Side-chain replacements in a minibinder against a MarR-type protein

The target is an HTH marR-type domain-containing protein from Actinomycetes: MSSESKDSLIAQFAEDRQELARLVMSDRLRPLLGLELTLRQLKAVLLVTAGTAVTGSQLASALHVSPPTISASVDKLVDLGYLVRSEAGSDRRVKRLVPTAKAQQLYDRLFARHEESDELVATLALEDLAALVRGTSALRRALERRTDGER

The starting design is a minibinder of 92 residues: RFIEVDYEINLGELFLAAIGMGIEIIDTFSDPDDENVEGMLIAFFYRGRRYYLEIIVDHGKTYVNAPNASPEEVREVARELYERVEEIIRER

Predicted complex (target, then binder):
């Protein structure tokens, strides 16, 4: 049993948390890195793929950018193979944005539930899992007290 | 204030990497009329300290700032963030 200082343990926890997240999630995201999308372009692909925006006008509104600016972003995404414009919608004068399989794969990797996390946790020794539950529960309760103000 | 670094941080890649690394994204910014200007504010832990790192990309140039940190410290923290993202990209 180590008698490390509280400051030392806080630092170790912060570093371990970042590394744990990296190890668990890196395999899911590795095929997607190097996409060379701007943040605006990435947001646009995700909103269209989620069905939140289906026209350029809706996308401009959701991203708080001008229509000419979003049109440029959409043109790039079409060129990169993430979106297509379709006239087969209900109104042929309104250009609809349709995600491609490439866009769907990006979306699915970001938002898919990752069942492997539970499988990894199941490999822990019972005592280690119990300690983990105790620690994470204490942290959750501390956060709840902070958001509720004084307690 | 903001300092220019000699490497480029792609904010789309940082967004994906932050999700994968558990780095908190506090805010994002997109210039409404200039597609080449966007920014991000993150909370990044480095050597036991939390840094609130402001990153702006403006026409391919990257600028960084962190409150209550010296310019040398900001350069070090931003470089570490950049290298972690690049390491993930290279390590398929």
């Amino acid at each position: 049993m180590s008698s490390e200082s509280k400051d030392s343990l806080i630092a170790q926890f912060a570093e371990d948390r970042q590394e744990l997240a990296r190890l668990v999630m890196s395999d899911r995201l590795r095929p997607l890195l190097g996409l060379e999308l701007t943040l605006r372009q990435l947001k646009a692909v995700l909103l269209v793929t989620a069905g939140t925006a289906v026209t350029g006008s809706q996308l401009a509104s959701a991203l708080h950018v001008s229509p000419p600016t979003i049109s440029a972003s959409v043109d790039k995404l079409v060129d990169l193979g993430y979106l297509v414009r379709s006239e087969a919608g209900s109104d042929r004068r309104v250009k609809r944005l349709v995600p491609t399989a490439k866009a769907q794969q990006l979306y699915d990797r970001l938002f898919a539930r990752h069942e492997e996390s539970d499988e990894l946790v199941a490999t822990l020794a019972l005592e280690d899992l119990a300690a983990l539950v105790r620690g994470t529960s204490a942290l959750r309760r501390a956060l709840e007290r902070r958001t509720d103000g004084e307690r | 204030r903001f300092i220019e670094v000699d490497y480029e941080i792609n904010l789309g890649e940082l967004f994906l990497a932050a999700i994968g690394m558990g780095i908190e994204i506090i805010d994002t910014f997109s210039d409404p009329d200039d597609e080449n200007v966007e920014g991000m504010l993150i909370a990044f832990f480095y050597r036991g300290r939390r840094y609130y790192l402001e990153i702006i990309v403006d026409h391919g140039k990257t600028y960084v700032n962190a409150p209550n940190a010296s310019p040398e410290e900001v350069r070090e923290v931003a470089r570490e963030l950049y290298e972690r993202v690049e390491e993930i990209i290279r390590e398929r």

The site has a nonpolar part, built around target L32, L33, L39, L42 and L110, and a polar part that includes target R40, K43, S66 and T69. The binder's first helix sets F15 and L16 against the leucines, and its second helix brings I88 and I89 to target L33. From the binder's strands, T28 hydrogen-bonds to target K43 and E38 to the backbone of target L39 and R40, while the loop carrying binder D31 and P32 reaches target R40, S66 and T69. All structures and binding effects described here are computed, and none is measured in an experiment.

The first design carries L16I, which is predicted to strengthen binding relative to the start. In the binder's first helix, leucine lies against target L32, L42 and L110. Isoleucine keeps these partners and adds target L29 and L33, although binder E38 loses its packing against target T38. The two side chains are the same size, so the gain probably comes from shape, with a branch nearer the backbone fitting this leucine cluster better. The L16I design becomes the current lead.

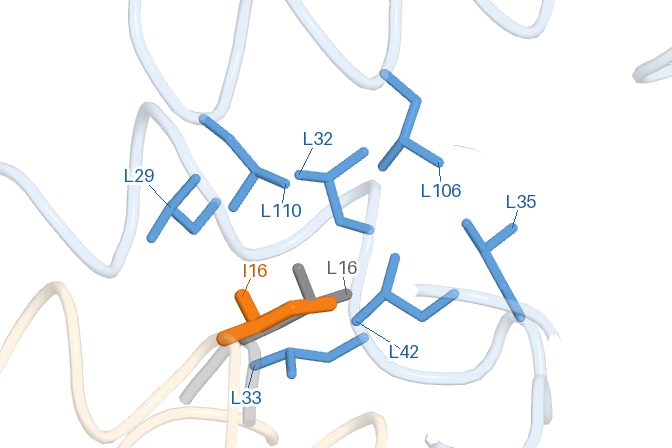
L16I among target L29, L32, L33, L42 and L110, with the old side chain in gray, the new one in orange and target residues in blue. Throughout, dashed lines are the polar contacts of just the one model drawn; the text counts only contacts that most of the models share.

E38K, in the binder's second strand, is predicted to destabilize the complex severely. Glutamate rests against target L39 and hydrogen-bonds to the backbone of target L39 and R40, whereas the lysine design cannot be placed on the target with any confidence. These target residues begin a helix, where exposed backbone NH groups typically welcome a carboxylate. Lysine cannot accept their hydrogen bonds and would bring positive charge toward target R40, a likely reason for the loss. E38 stays.

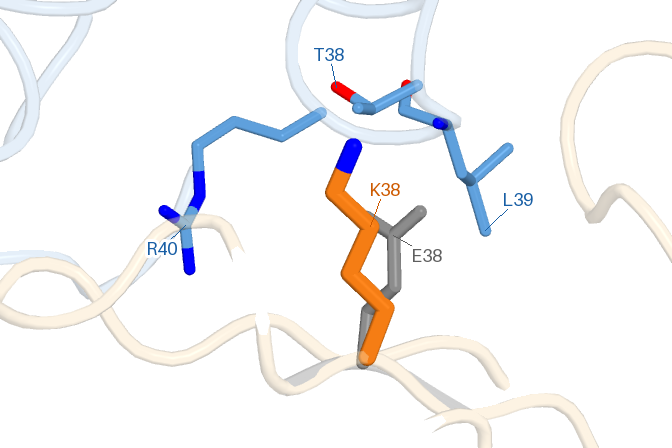
E38K laid onto the earlier design's pose, beside target T38, L39 and R40.

With G12F in the first helix, the score is essentially unchanged. Glycine only grazes the target, while phenylalanine lies against target L32, L35, L37, T38 and L42, and binder I19 gains contact with target F111. However, binder E13 loses its bond to the backbone of target G34, and binder E38 loses both its bond and its packing with target L39. These gains and losses may cancel, and the replacement is set aside.

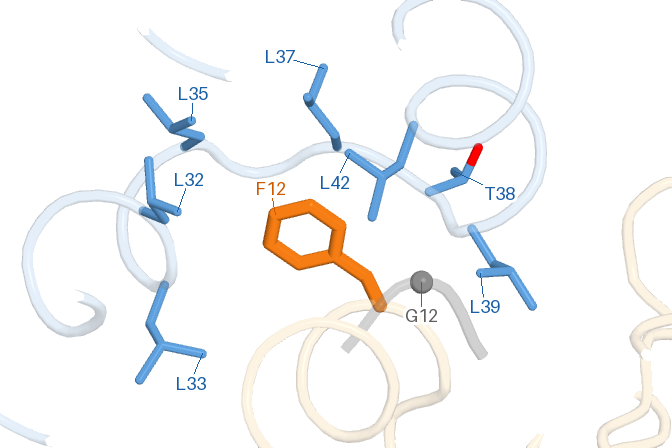
G12F with target L32, L35, L37, T38 and L42.

The design with E13Q, also in the first helix, is superior by the score. The hydrogen bond from this position moves from the backbone of target G34 to that of target L33. Glutamine can donate a hydrogen bond to a backbone carbonyl, which charged glutamate cannot, and this may suit the end of a target helix. Other contacts shift too: binder D34 gains a backbone bond to target R40, binder E91 loses one to target R30, and binder I16 parts from target L29. The current lead is now L16I+E13Q.

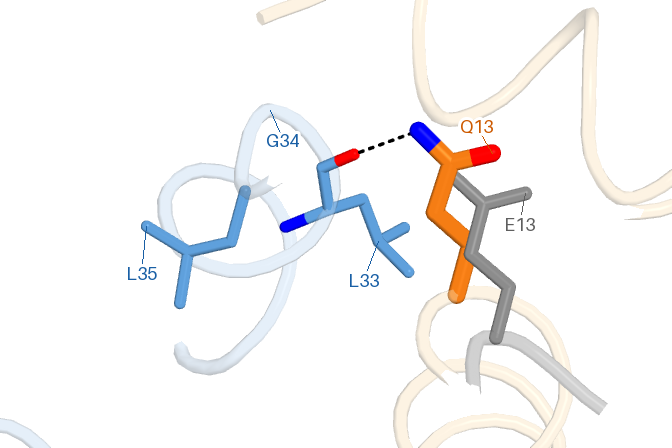
E13Q next to target L33, G34 and L35.

A17R, a turn further along that helix, is predicted to weaken binding. Alanine makes slight contact with target L33, and arginine finds no lasting partner. Binder Q13 gains a bond to the backbone of target L32, but binder I16 loses contact with target L33. A long, charged side chain seems to disturb the neighboring nonpolar packing, so alanine is kept.

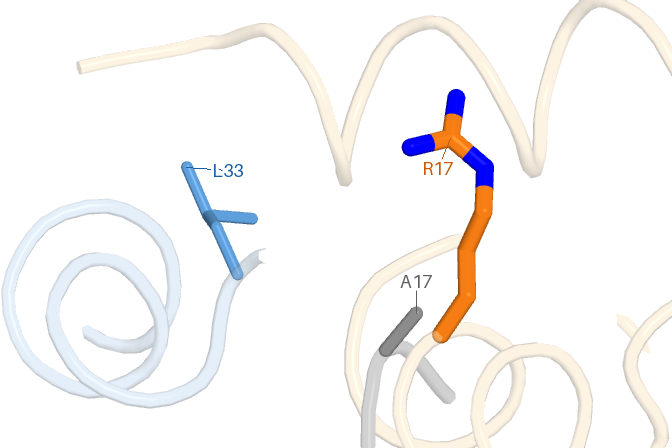
A17R near target L33.

F45W, in the second strand, leaves predicted binding about where it is. Phenylalanine lies against target E15 and makes a backbone hydrogen bond to target Q18. Tryptophan keeps both and extends over target A11 and A14. Other contacts appear, including a backbone bond from binder R47 to target E15, while the bond from binder D34 to target R40 disappears. The wider coverage brings no net benefit and is not carried forward.

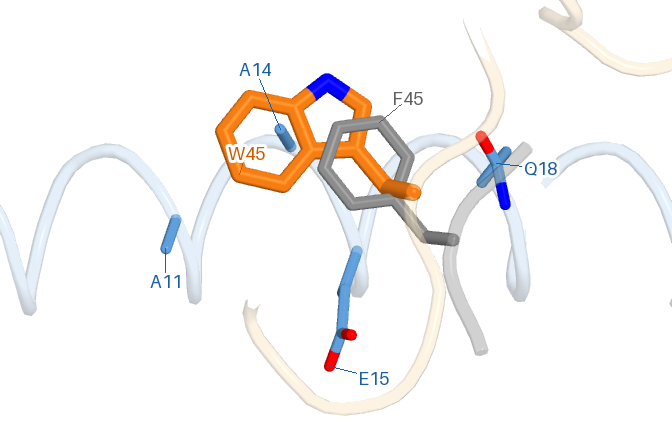
F45W with target A11, A14, E15 and Q18.

At the same position, F45Y also scores level with the current lead. Tyrosine keeps the backbone bond and widens the packing from target E15 to include A11, A14 and Q18. Binder R47 and G48 gain backbone bonds to target E15, and binder I19 meets target F111. The contacts do not explain why these additions fail to help. With all three aromatic residues performing alike, F45 remains.

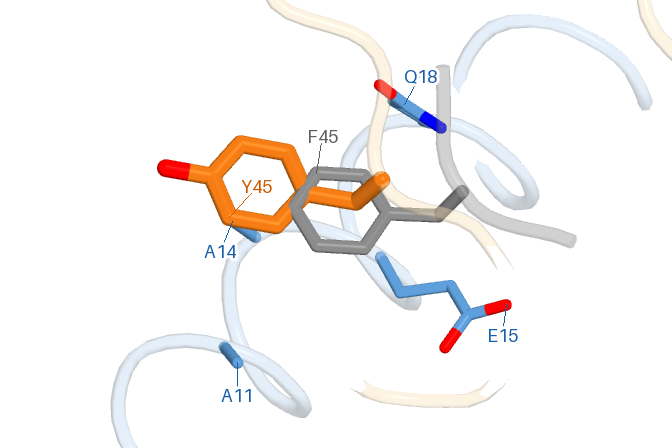
F45Y beside target A11, A14, E15 and Q18.

R92Q, at the binder's C terminus, is neutral by the score. Arginine and glutamine both lie along target R30. Removing a positive charge beside another might be expected to help, but this contact may depend mainly on the methylene groups that both side chains offer. The current lead keeps R92.

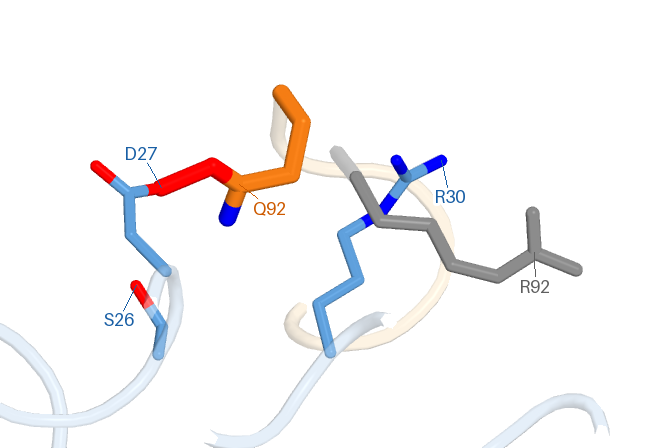
R92Q with target S26, D27 and R30, the old binder laid onto the new pose.

S30G, in the first strand, has little effect on the predicted stability of the complex. Serine sits at the fringe of target R40, K43, L63, H64 and V65, and glycine retains only a faint contact with R40. Binder D34 also loses its backbone bond to that arginine. The serine side chain appears to contribute little, but removing it offers no advantage, so it stays.

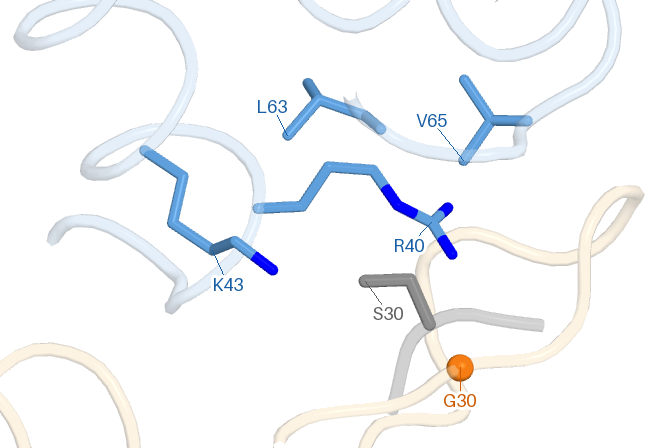
S30G near target R40, K43, L63 and V65.

The I19T design is inferior by the score. From the binder's first helix, isoleucine presses against target L29 and L110, whereas threonine only brushes L110. Both branch close to the backbone, but threonine is smaller and carries a hydroxyl. It probably leaves the leucines poorly covered and puts a polar group in nonpolar surroundings. I19 is retained.

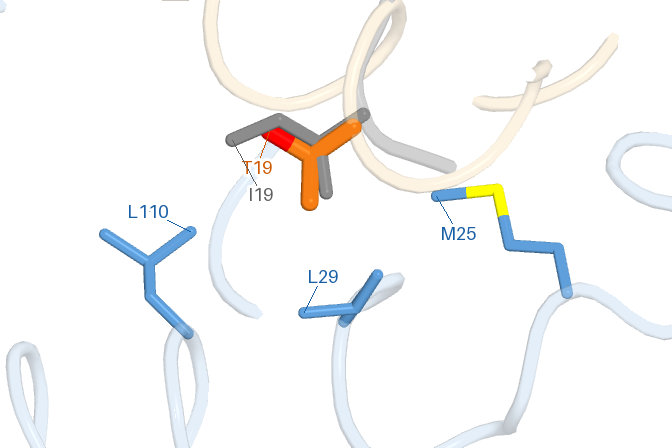
I19T with target M25, L29 and L110.

F15Y, in the same helix, is predicted neither to strengthen nor to weaken binding appreciably. Either ring rests on target L39 and L42, although the tyrosine design lacks the bond from binder D34 to target R40. There appears to be room for the hydroxyl, with no evident benefit from it, and the current lead keeps phenylalanine.

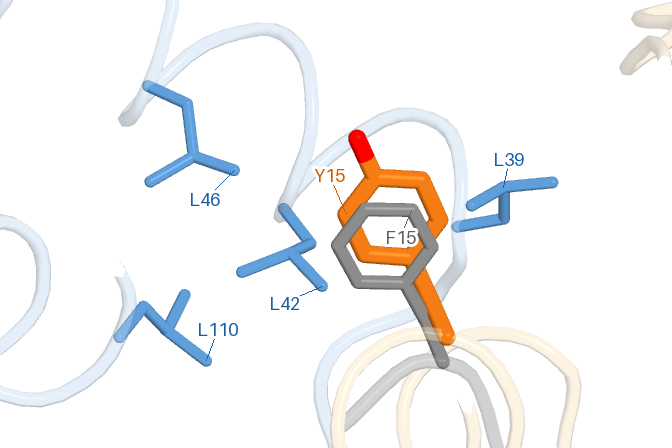
F15Y among target L39, L42, L46 and L110.

P32F, in the loop after the first strand, scores much like the current lead. Proline's backbone hydrogen-bonds to target S66 and T69. Phenylalanine preserves those bonds and adds packing against target H64, V65 and S66. This suggests that the main chain does the useful work here, with considerable freedom in the side chain. The replacement is not adopted.

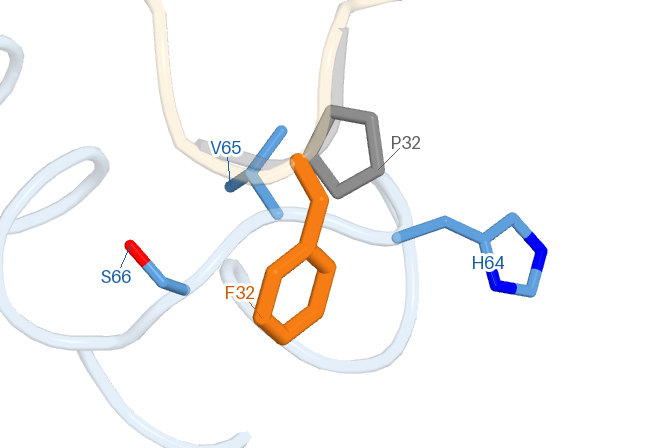
P32F beside target H64, V65 and S66.

G20I, in the first helix, is predicted to stabilize the complex. Glycine has only glancing contacts with target A21, R22, M25, S26 and L29, while isoleucine settles against target L29, R30 and L33. Binder R92 also gains target L33, though binder L11, I16 and F45 lose contact with target L39, L42 and E15, respectively. Filling the space beside the leucines plausibly outweighs these losses, and replacing a flexible glycine may also steady the helix. The current lead becomes L16I+E13Q+G20I.

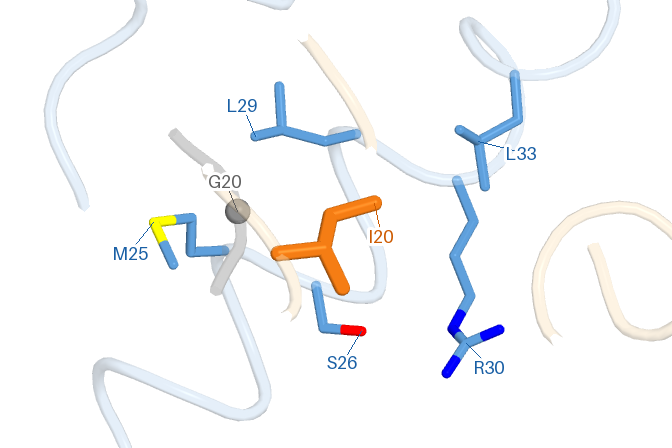
G20I with target M25, S26, L29, R30 and L33.

In the second helix, I88L makes no clear difference to the score. Isoleucine sits against target L33, whereas leucine only skims target R30 and L33, and binder I89 loses its contact with that leucine too. Packing from this helix may be secondary, since the binder's first helix also covers target L33. I88 stays.

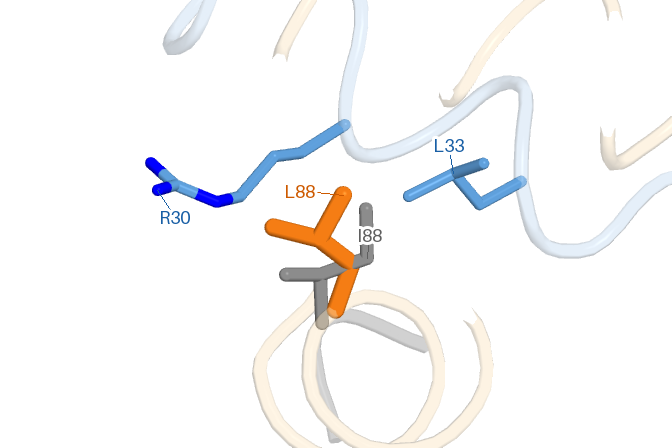
I88L near target R30 and L33.

The S30A design is on a par with the current lead. Serine in this first-strand position now lightly contacts target R40 and V65. Alanine adds equally faint contacts with target L63 and H64, and binder V37 gains a backbone bond to target R40. As with glycine, the result suggests that the hydroxyl is dispensable. The current lead is unchanged.

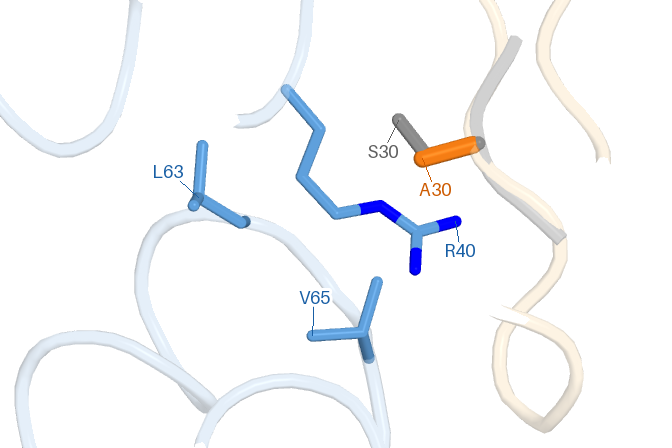
S30A with target R40, L63 and V65.

With R92H at the end of the binder, predicted binding holds steady. Arginine now lies against target R30, L33 and G34. Histidine contacts target R30 and P31, and binder E91 forms a salt bridge with target R30. Salt bridges exposed to water often add little, and the similar result with glutamine points to a tolerant terminus. Histidine is not carried forward.

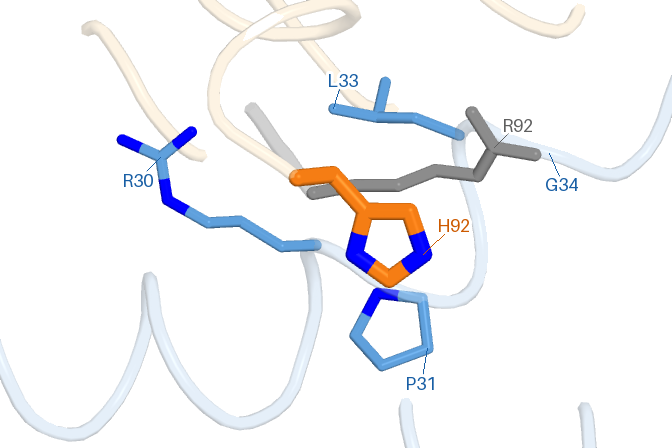
R92H beside target R30, P31, L33 and G34.

D31E, in the loop after the first strand, leaves the score about the same. Both residues bond to target R40 through the binder backbone, so a longer side chain with the same charge presumably has little to add. Binder D33 loses a backbone bond to target T69 at no evident cost. D31 is kept.

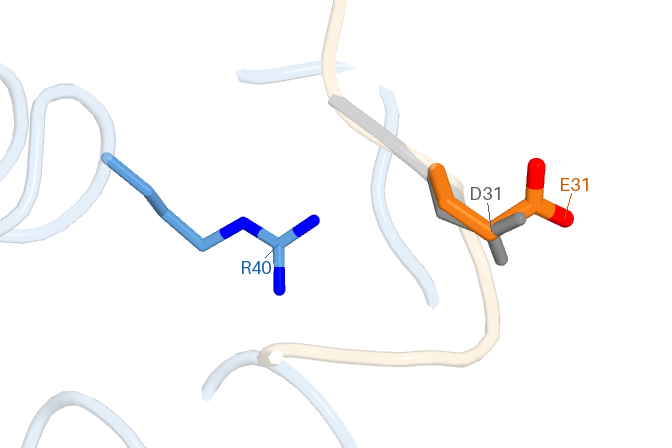
D31E next to target R40.

The best design overall is L16I+E13Q+G20I, which is far superior to the start by the score and has a confidently predicted interface: RFIEVDYEINLGQLFIAAIIMGIEIIDTFSDPDDENVEGMLIAFFYRGRRYYLEIIVDHGKTYVNAPNASPEEVREVARELYERVEEIIRER

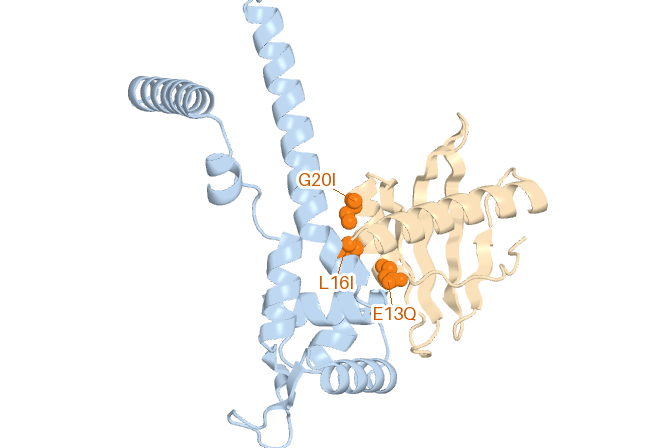
The whole final complex, with the target in pale blue, the binder in pale orange and the side chains from E13Q, L16I and G20I as orange spheres.

The predictions favor a binder whose first helix covers the target's leucines with well-fitted nonpolar side chains. Isoleucine suits binder positions 16, 19 and 20, which together meet target M25, L29, R30, L32 and L33, and either phenylalanine or tyrosine serves at position 15 against target L39 and L42. Binder I88, I89 and R92 add packing around target L33, although the replacements tried at 88 and 92 matter little.

Around this patch, the predictions favor polar groups matched to the target's backbone: glutamine at binder position 13 for target L33 and L35, and glutamate at position 38 for the helix start at target L39 and R40. Binder T28 bonds to target K43, and the loop from binder D31 to D34 holds target R40, S66 and T69 largely through its main chain.

The changes to avoid, by these predictions, are a charge reversal at binder position 38 above all, then a smaller polar residue at 19 or a long, charged one at 17. Larger aromatic side chains at binder positions 12, 32 and 45 add contacts without improving predicted binding, so among the places tried, extra bulk is favored only at position 20, beside target L29 and L33.